# Recognition of an HNH endonuclease surface by a helical minibinder

A protein surface that mixes aromatic rings, amides, acidic side chains and exposed loop backbone poses a double problem. A partner must cover the nonpolar groups while replacing the hydrogen bonds that polar groups lose when water is displaced. The site studied here, on an HNH endonuclease from Planctomycetia, was of this kind.

The target sequence, possibly a single domain of the protein, was: MAKCDEGYLCDICQQPVDEIVDSDLYLRYILGEVSWEQLNTAAERHIRCNPVQAQFIVDDDFDPVEVEGDFDKRNFAPEDRKNIEDRVTRAWRRLQEVAKLGIPINEYPLDS

The starting binder, 80 residues long, was: SSPAEREARLRLYYRAKRMVRNVKSLMKGIGDELPESTYEMLRDLIAELRPDDPEKMEEKDGLIVEELIDVVNEVIEEMQ

Computed backbone of the complex, before any changes:
């Protein structure tokens, strides 16, 4: 049974993360939450297997993710929710772009 | 080899594939800005790692991956 530090299998559902466009690890790298070292050493996870963050992706090409309970985005002040949605959605869109355009990995982060 | 040893080789294989992909992508972006010796070292480490067959992965491949991480971390720090 694969473990969370494998860097290939999703540490939540244990299925392969086949493409970077589905990778929570690469999304967090673009967001500046994951360093280069963590990108190459940390366990993989599908974006949808991190629903606390994935709920903030608002795009016609992404089926919405809903979270119930304390971490539900609807519990945020409207301005804070919008700011987080804007940033996370921008990062998700950039992830789709970098995969298609072959952009160098050092240029993935939003603040690079 | 044991099932645990085979599983460890498989994990290293995928870790190495991801590292090669990421380092090649980095070299594409900033290779022209690197000292020639650094560029050659990264190129040579990637060529030595060559994760072609999960069953052929060895402990030395893990050491190469760790060395790649260290070199790239230094490069990124120098550019900031």
């Amino acid at each position: 049974m694969a473990k969370c530090d494998e860097g290939y299998l999703c540490d939540i559902c244990q299925q392969p993360v086949d493409e970077i466009v589905d990778s929570d690890l690469y999304l967090r790298y673009i967001l500046g939450e994951v360093s280069w070292e963590q990108l190459n050493t940390a366990a993989e996870r599908h974006i949808r297997c991190n629903p606390v963050q994935a709920q903030f992706i608002v795009d016609d090409d992404f089926d919405p993710v809903e979270v119930e309970g304390d971490f539900d985005k609807r519990n945020f002040a409207p301005e804070d929710r919008k700011n987080i949605e804007d940033r996370v959605t921008r990062a998700w869109r950039r992830l789709q772009e970098v995969a298609k355009l072959g952009i160098p990995i050092n240029e993935y982060p939003l603040d690079s | 080899s044991s099932p645990a040893e085979r599983e460890a080789r498989l994990r290293l294989y995928y870790r190495a594939k991801r590292m090669v992909r990421n380092v090649k992508s980095l070299m594409k972006g900033i290779g022209d800005e690197l000292p020639e010796s650094t560029y050659e070292m990264l190129r040579d480490l990637i060529a030595e790692l060559r994760p072609d067959d999960p069953e052929k992965m060895e402990e030395k491949d893990g050491l190469i991956v760790e060395e790649l991480i260290d070199v790239v971390n230094e490069v990124i720090e120098e550019m900031q």

All structures and binding effects described here were computed, and experiments might show otherwise.

In the starting model, binder helix 1 ran from the target's Y8, past Y26 and N40, to the segment around I105, while helix 3 lay against the target's W36 and E37. Each trial made one or more script-chosen substitutions in the parent, the best design up to that point.

## The ends of helix 1

Trial 1 made G29L, at a helix 1 glycine that only grazed the target's P104 and N106. Computed binding went down, and the starting design remained the parent. The variant could not be placed reliably on the target, so its contacts were unknown. A leucine may have needed more room than the close approach of the helix allowed.

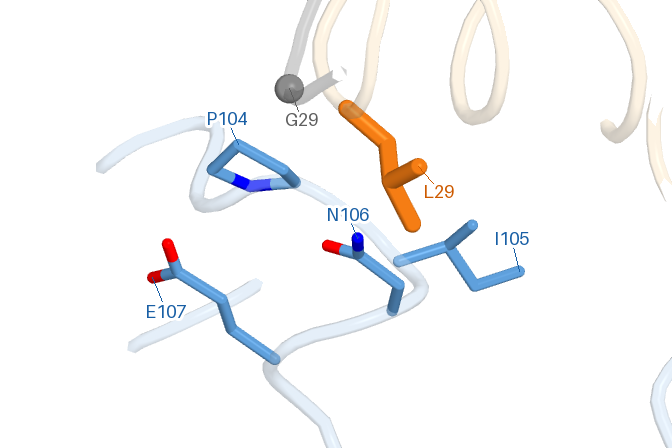
G29L beside target P104, I105, N106 and E107, with the old side chain in gray, the new one in orange and target residues in blue. The close-ups each come from a single predicted structure, whose polar contacts are dashed; the text goes by what most predictions agree on, which may be fewer bonds.

Trial 2 combined L10R, I30V and N73E. The binder's L10 had no persistent contact, I30 brushed target N106, and N73 lay at the fringe of target W36 and E37. The modelled interface improved, and all three substitutions were carried forward. R10 formed a salt bridge with target E6, V30 rested on target P104, and E73 remained marginal to W36. Charge pairing at one end of helix 1 and a closer fit at the other were both plausible contributors, but neither was tested alone.

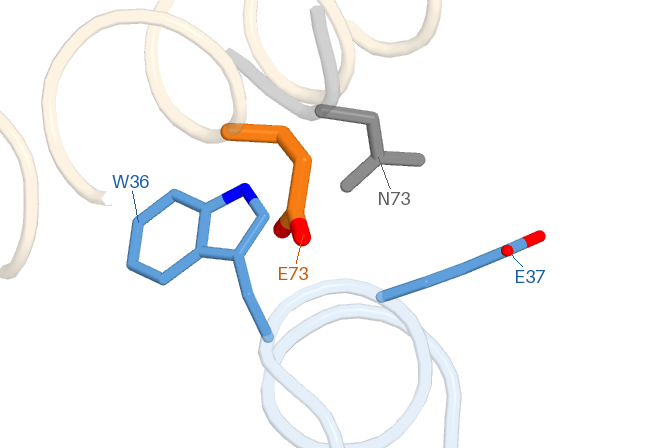
N73E near target W36 and E37.

## Helix 3 and the target's tryptophan

In trial 3, V72S replaced a helix 3 valine that lay against target W36. The substitution was predicted to stabilize the complex greatly, and the variant became the parent. S72 kept the contact and added a hydrogen bond to W36, while the binder's L26 also settled against that residue. Tryptophan is largely nonpolar, but its ring NH can donate a hydrogen bond. A small hydroxyl side chain probably suited this dual character and let neighboring groups close in.

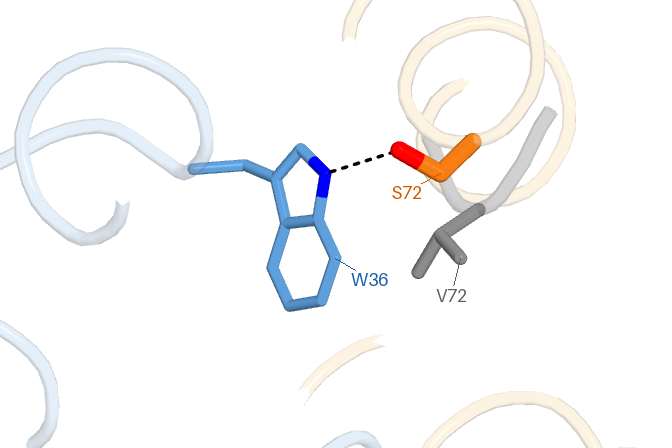
V72S beside target W36.

Trial 4 paired R21L with S72M, replacing side chains that hydrogen-bonded to target Y26 and W36, respectively. The pair was computed to be strongly unfavorable. L21 made no lasting contact, and M72 touched W36 without the hydrogen bond. The binder shifted, and its R18 gave up bonds to the backbone of target L39 and A42 for contact with Y26 and a salt bridge with E44. The new interactions apparently did not repay the lost ones, although the cost could not be divided between the substitutions.

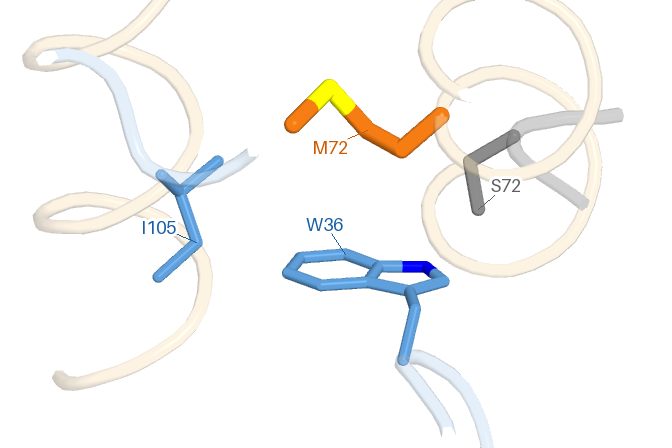
S72M with target W36 and I105.

Trial 5 introduced G62K, at a helix 3 position with no regular target contact. Computed binding fell sharply. The lysine did not engage the target either, so the contacts offered no explanation.

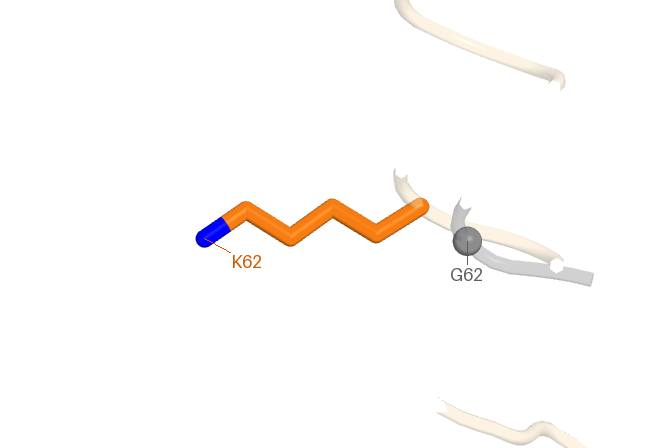
G62K, with no target residue near enough to be drawn.

## Contacts around P104 and W36

Trial 6 made G29A, adding a single methyl group where glycine skimmed target P104 and N106. This was predicted to impair binding severely. A29 pressed against P104, showing that an added contact need not be a gain. Together with the leucine result, this suggested that the helix fitted best with no side chain here, even though alanine generally favors helix formation more than glycine does.

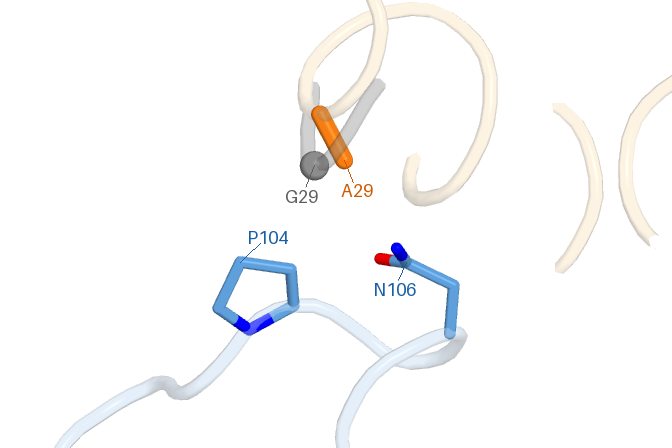
G29A next to target P104 and N106.

In trial 7, S72V and E73N restored two starting residues. The parent's S72 was hydrogen-bonded to target W36, and its E73 sat near the like charge of target E37. The modelled interface deteriorated greatly. Neither V72 nor N73 held a steady contact. Any relief of charge repulsion seemed to be outweighed by loss of the serine, in keeping with trial 3.

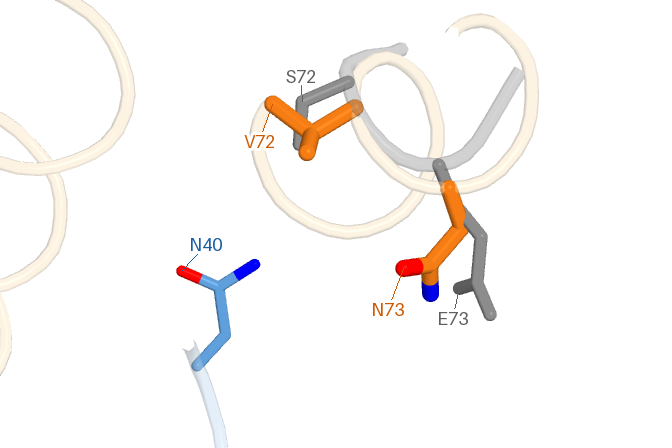
S72V and E73N with target N40, the old binder superimposed on the new pose.

## The middle of helix 1 and its flanks

Trial 8 brought together E7W, M19W and M79S. The binder's E7 lay near the similarly charged target E6, M19 contacted target W36 and N40, and M79 rested on target N106. The set was predicted to destabilize the complex greatly. W7 and S79 had no stable contacts, while W19 reached target L39 as well as W36 and N40. The binder moved, and R18 again lost its bonds to the target backbone at L39 and A42 while pairing with E44. The bulky ring at position 19 may have displaced the helix, though losing the M79 contact could also have mattered.

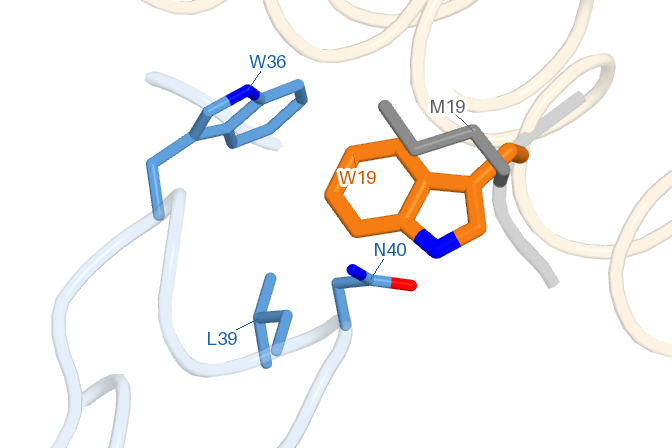
M19W among target W36, L39 and N40.

Trial 9 tested N22F with I69T. The binder's N22 hydrogen-bonded to target Y26 and N40 while lying against W36 and I105, and I69 leaned on target E37. Computed binding dropped steeply, and no dependable arrangement of the complex emerged. A rigid phenyl ring may have been too large for the space around position 22, but its effect was not separated from that of I69T.

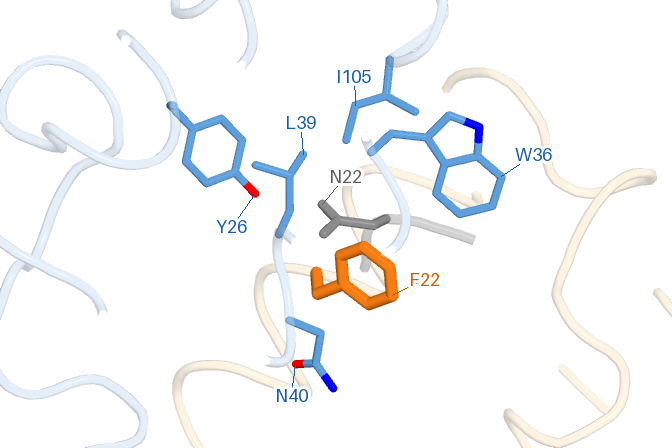
N22F with target Y26, W36, L39, N40 and I105.

Trial 10 made Y14R, V30E and S72V. In the parent, Y14 covered target E6, G7 and Y8, V30 lightly touched target N106, and S72 bonded to target W36. The combination was computed to be highly unfavorable. In a shifted pose, R14 retained only Y8, E30 met target P104 but approached the negative charge of E107, and V72 touched W36 without a hydrogen bond. The binder also lost the packing of S25 against I105 and of L26 against W36. Removal of the serine was a likely cause, to which reduced aromatic contact and charge repulsion may have added.

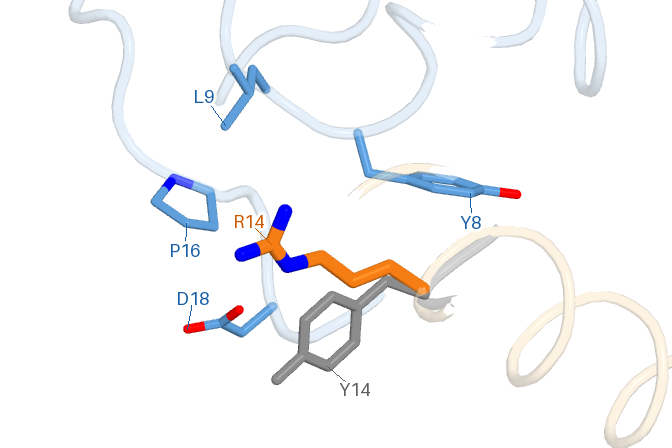
Y14R with target Y8, L9, P16 and D18, the old binder superimposed on the new pose.

Trial 11 made N22M alone, replacing the amide that bridged target Y26 and N40. Computed binding was essentially unchanged, and the parent was retained. M22 lay among target W36, L39, N40 and I105 without the former hydrogen bonds. The binder's R21 also lost its bond to Y26, while R15 gained bonds to N40. Flexible nonpolar packing and the new polar contacts apparently offset the losses, so the asparagine was not indispensable in the model.

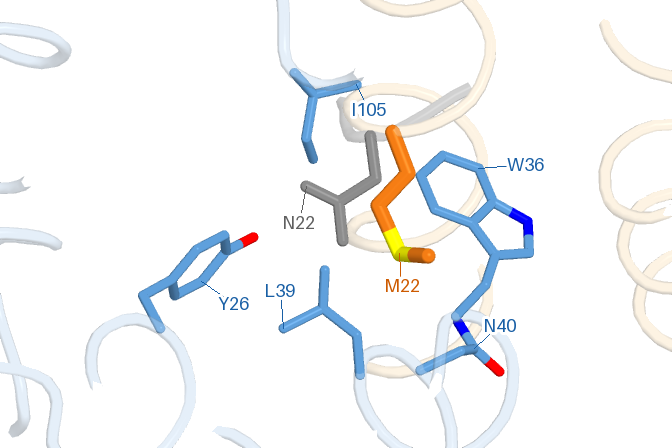
N22M surrounded by target Y26, W36, L39, N40 and I105.

## Helix 1 against the target's loops

Trial 12 combined R11L and G29S. The binder's R11 had rested against target E6, and G29 had just reached target P104 and N106. The pair was predicted to impair binding greatly. L11 lost the contact, whereas S29 met P104 and hydrogen-bonded to N106. As with alanine, even a small side chain may have crowded position 29, although removing a positive charge near E6 could have contributed.

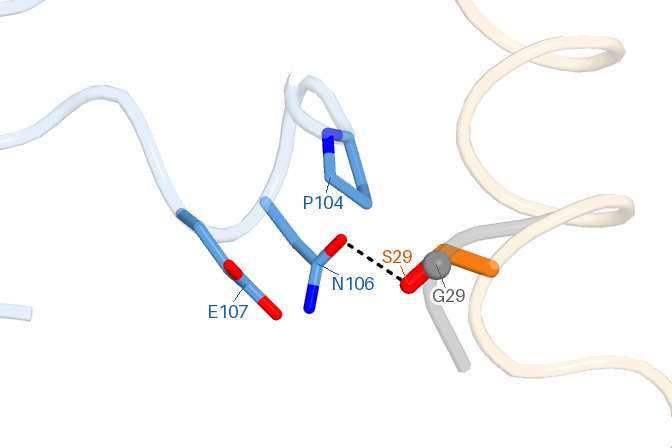
G29S near target P104, N106 and E107.

In trial 13, R18Y replaced an arginine that hydrogen-bonded to the backbone of target G7, L39 and A42 and lay against N40. The modelled interface deteriorated sharply. Y18 instead contacted target Y8 and bonded to its backbone, and the binder's M19 lost touch with W36. An arginine guanidinium can donate hydrogen bonds to several carbonyl groups at once, an arrangement that a tyrosine hydroxyl probably could not replace.

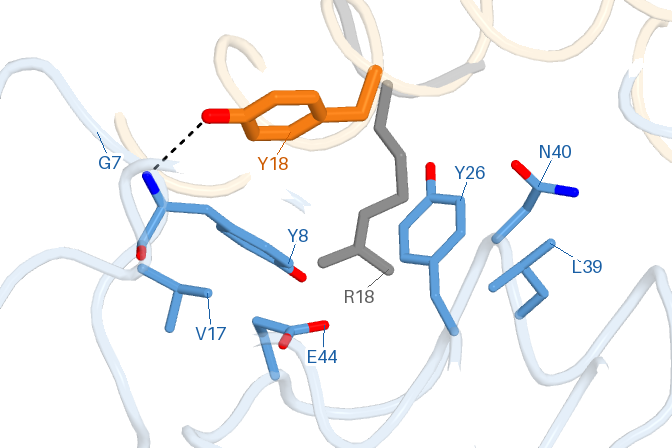
R18Y with target G7, Y8, Y26, L39, N40 and E44.

Trial 14 joined R11L to G29Y, again changing the arginine on target E6 and the glycine beside target P104 and N106. Computed binding went far down. L11 only grazed target E6 and G7, while Y29 spread over G102, I103 and P104 and bonded to the G102 backbone. Nearer the center, binder R18 lost its packing with N40, and M19 with W36. Accommodating the ring may have loosened the central fit, but R11L was never tested alone.

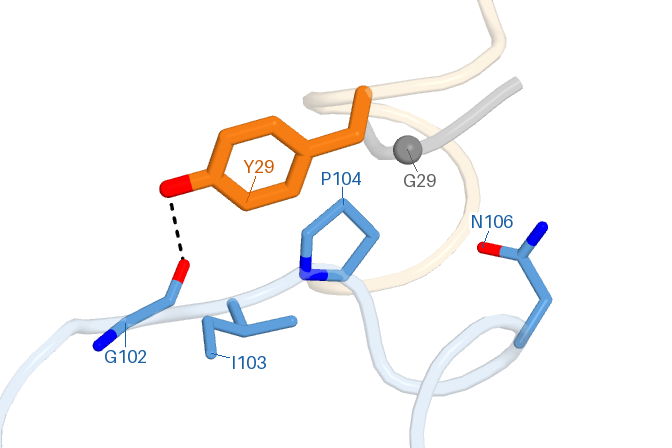
G29Y alongside target G102, I103, P104 and N106.

Trial 15 comprised E7D, R18M and N22D. The parent's E7 was close to target E6, R18 held target backbone groups, and N22 bonded to target Y26 and N40. The set was predicted to destabilize the complex. D7 had no regular partner, M18 lay against target Y8 and Y26, and D22 kept the bond to Y26 but not to N40. Methionine cannot donate the hydrogen bonds of arginine, a likely cost that new bonds from binder R15 to N40 may have softened.

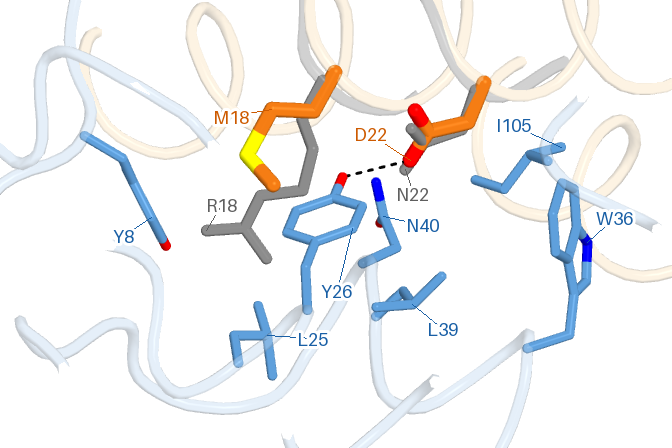
R18M and N22D with target Y8, L25, Y26, W36, L39, N40 and I105.

## Contacts around I105 and the N40 region

Trial 16 made R10V, S25F and I76V. In this parent R10 only brushed target E6, S25 lay against target I105 and bonded to its backbone, and I76 contacted target W36. The substitutions were computed to be very unfavorable. V10 was disengaged and V76 still touched W36, but the binder shifted and F25 met target I20 instead of I105. The bond between binder R21 and target Y26 also disappeared. Exchanging a small backbone-binding hydroxyl for a large ring was a plausible cause, though it was not isolated.

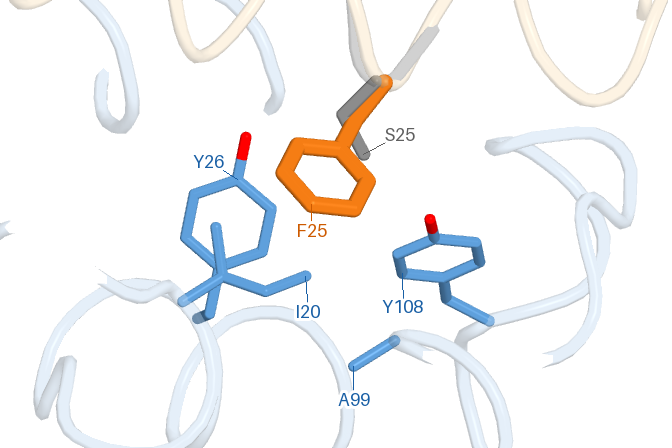
S25F with target I20, Y26, A99 and Y108, the old binder superimposed on the new pose.

Trial 17 paired R15L with E73T. The binder's R15 made only glancing contact with target N40 and T41, and E73 sat near the acidic target E37. The pair was predicted to improve binding, and both substitutions were carried forward. L15 settled against T41, and T73 lightly touched W36 and E37. Binder V30 gained packing with target N106, while R18 lost its packing with N40. Nonpolar contact with the target's threonine and removal of a repelling charge could each have helped.

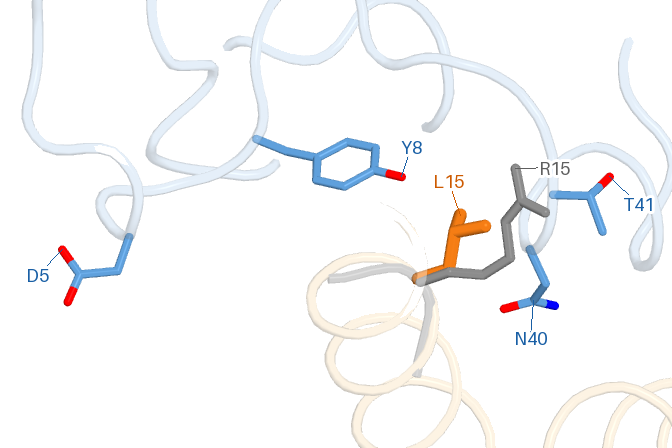
R15L near target D5, Y8, N40 and T41.

Trial 18 introduced R18T and L26K. In the new parent, R18 bonded to the backbone of target L39 and A42, and L26 lay against target W36. Computed binding went down steeply, and the variant had no trustworthy placement. Threonine was probably too short to reach the backbone groups, and lysine would have put a charge into a nonpolar contact, but their shares could not be distinguished.

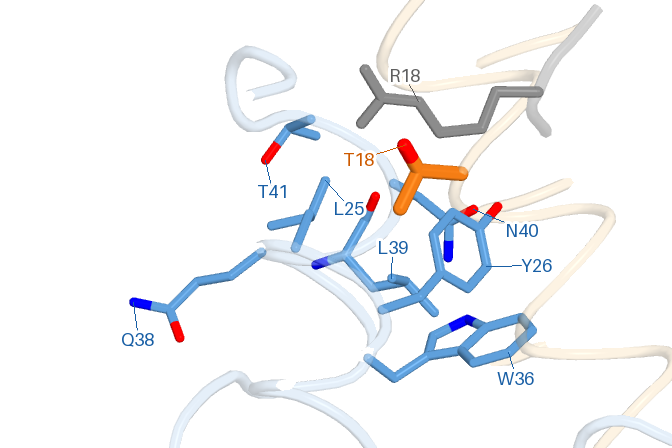
R18T with target L25, Y26, W36, Q38, L39, N40 and T41, the variant superimposed on the parent's pose.

## The interface as a whole

The best design came from trial 17. It carried L10R, R15L, I30V, V72S and N73T relative to the start and was predicted to bind far better, with a confidently modelled interface.

Its sequence was: SSPAEREARRRLYYLAKRMVRNVKSLMKGVGDELPESTYEMLRDLIAELRPDDPEKMEEKDGLIVEELIDVSTEVIEEMQ

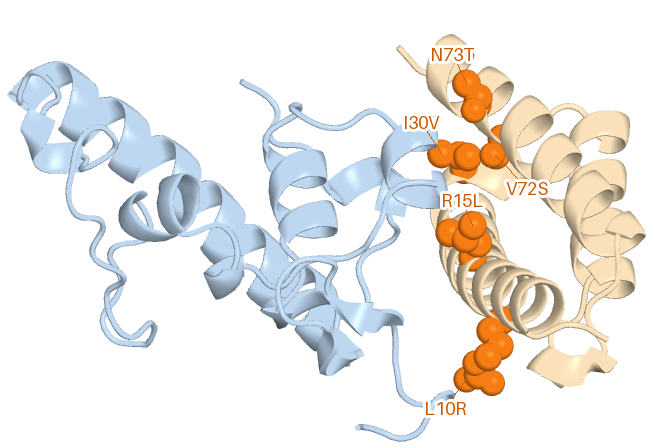
The final complex, with the target in pale blue, the binder in pale orange and side chains that differ from the start as orange spheres.

The predictions favored three features most clearly, each supported by a single substitution: serine at binder position 72 to hydrogen-bond with target W36, arginine at 18 to reach the target backbone at L39 and A42, and glycine at 29 beside target P104. Position 22 accepted either a hydrogen-bonding asparagine or a flexible methionine.

Other preferences rested on modelled contacts and combined substitutions. On the binder, these were an aromatic Y14 against target Y8, R21 bonding to target Y26, and a small S25 bonding to the backbone of target I105. Nonpolar side chains completed the fit, with L26 and I76 on the target's W36, L15 on its T41, M19 on its N40, I69 on its E37, and V30 and M79 on its N106. The best design also placed positive charge near target E6 and a neutral residue near target E37.

The predictions argued against adding a side chain at binder position 29 or removing the hydrogen-bonding groups at 18 and 72. Less directly, they disfavored large rings at 19, 22 and 25 and acidic residues facing the target's glutamates. Additional contacts generally failed to compensate when the central fit was disturbed.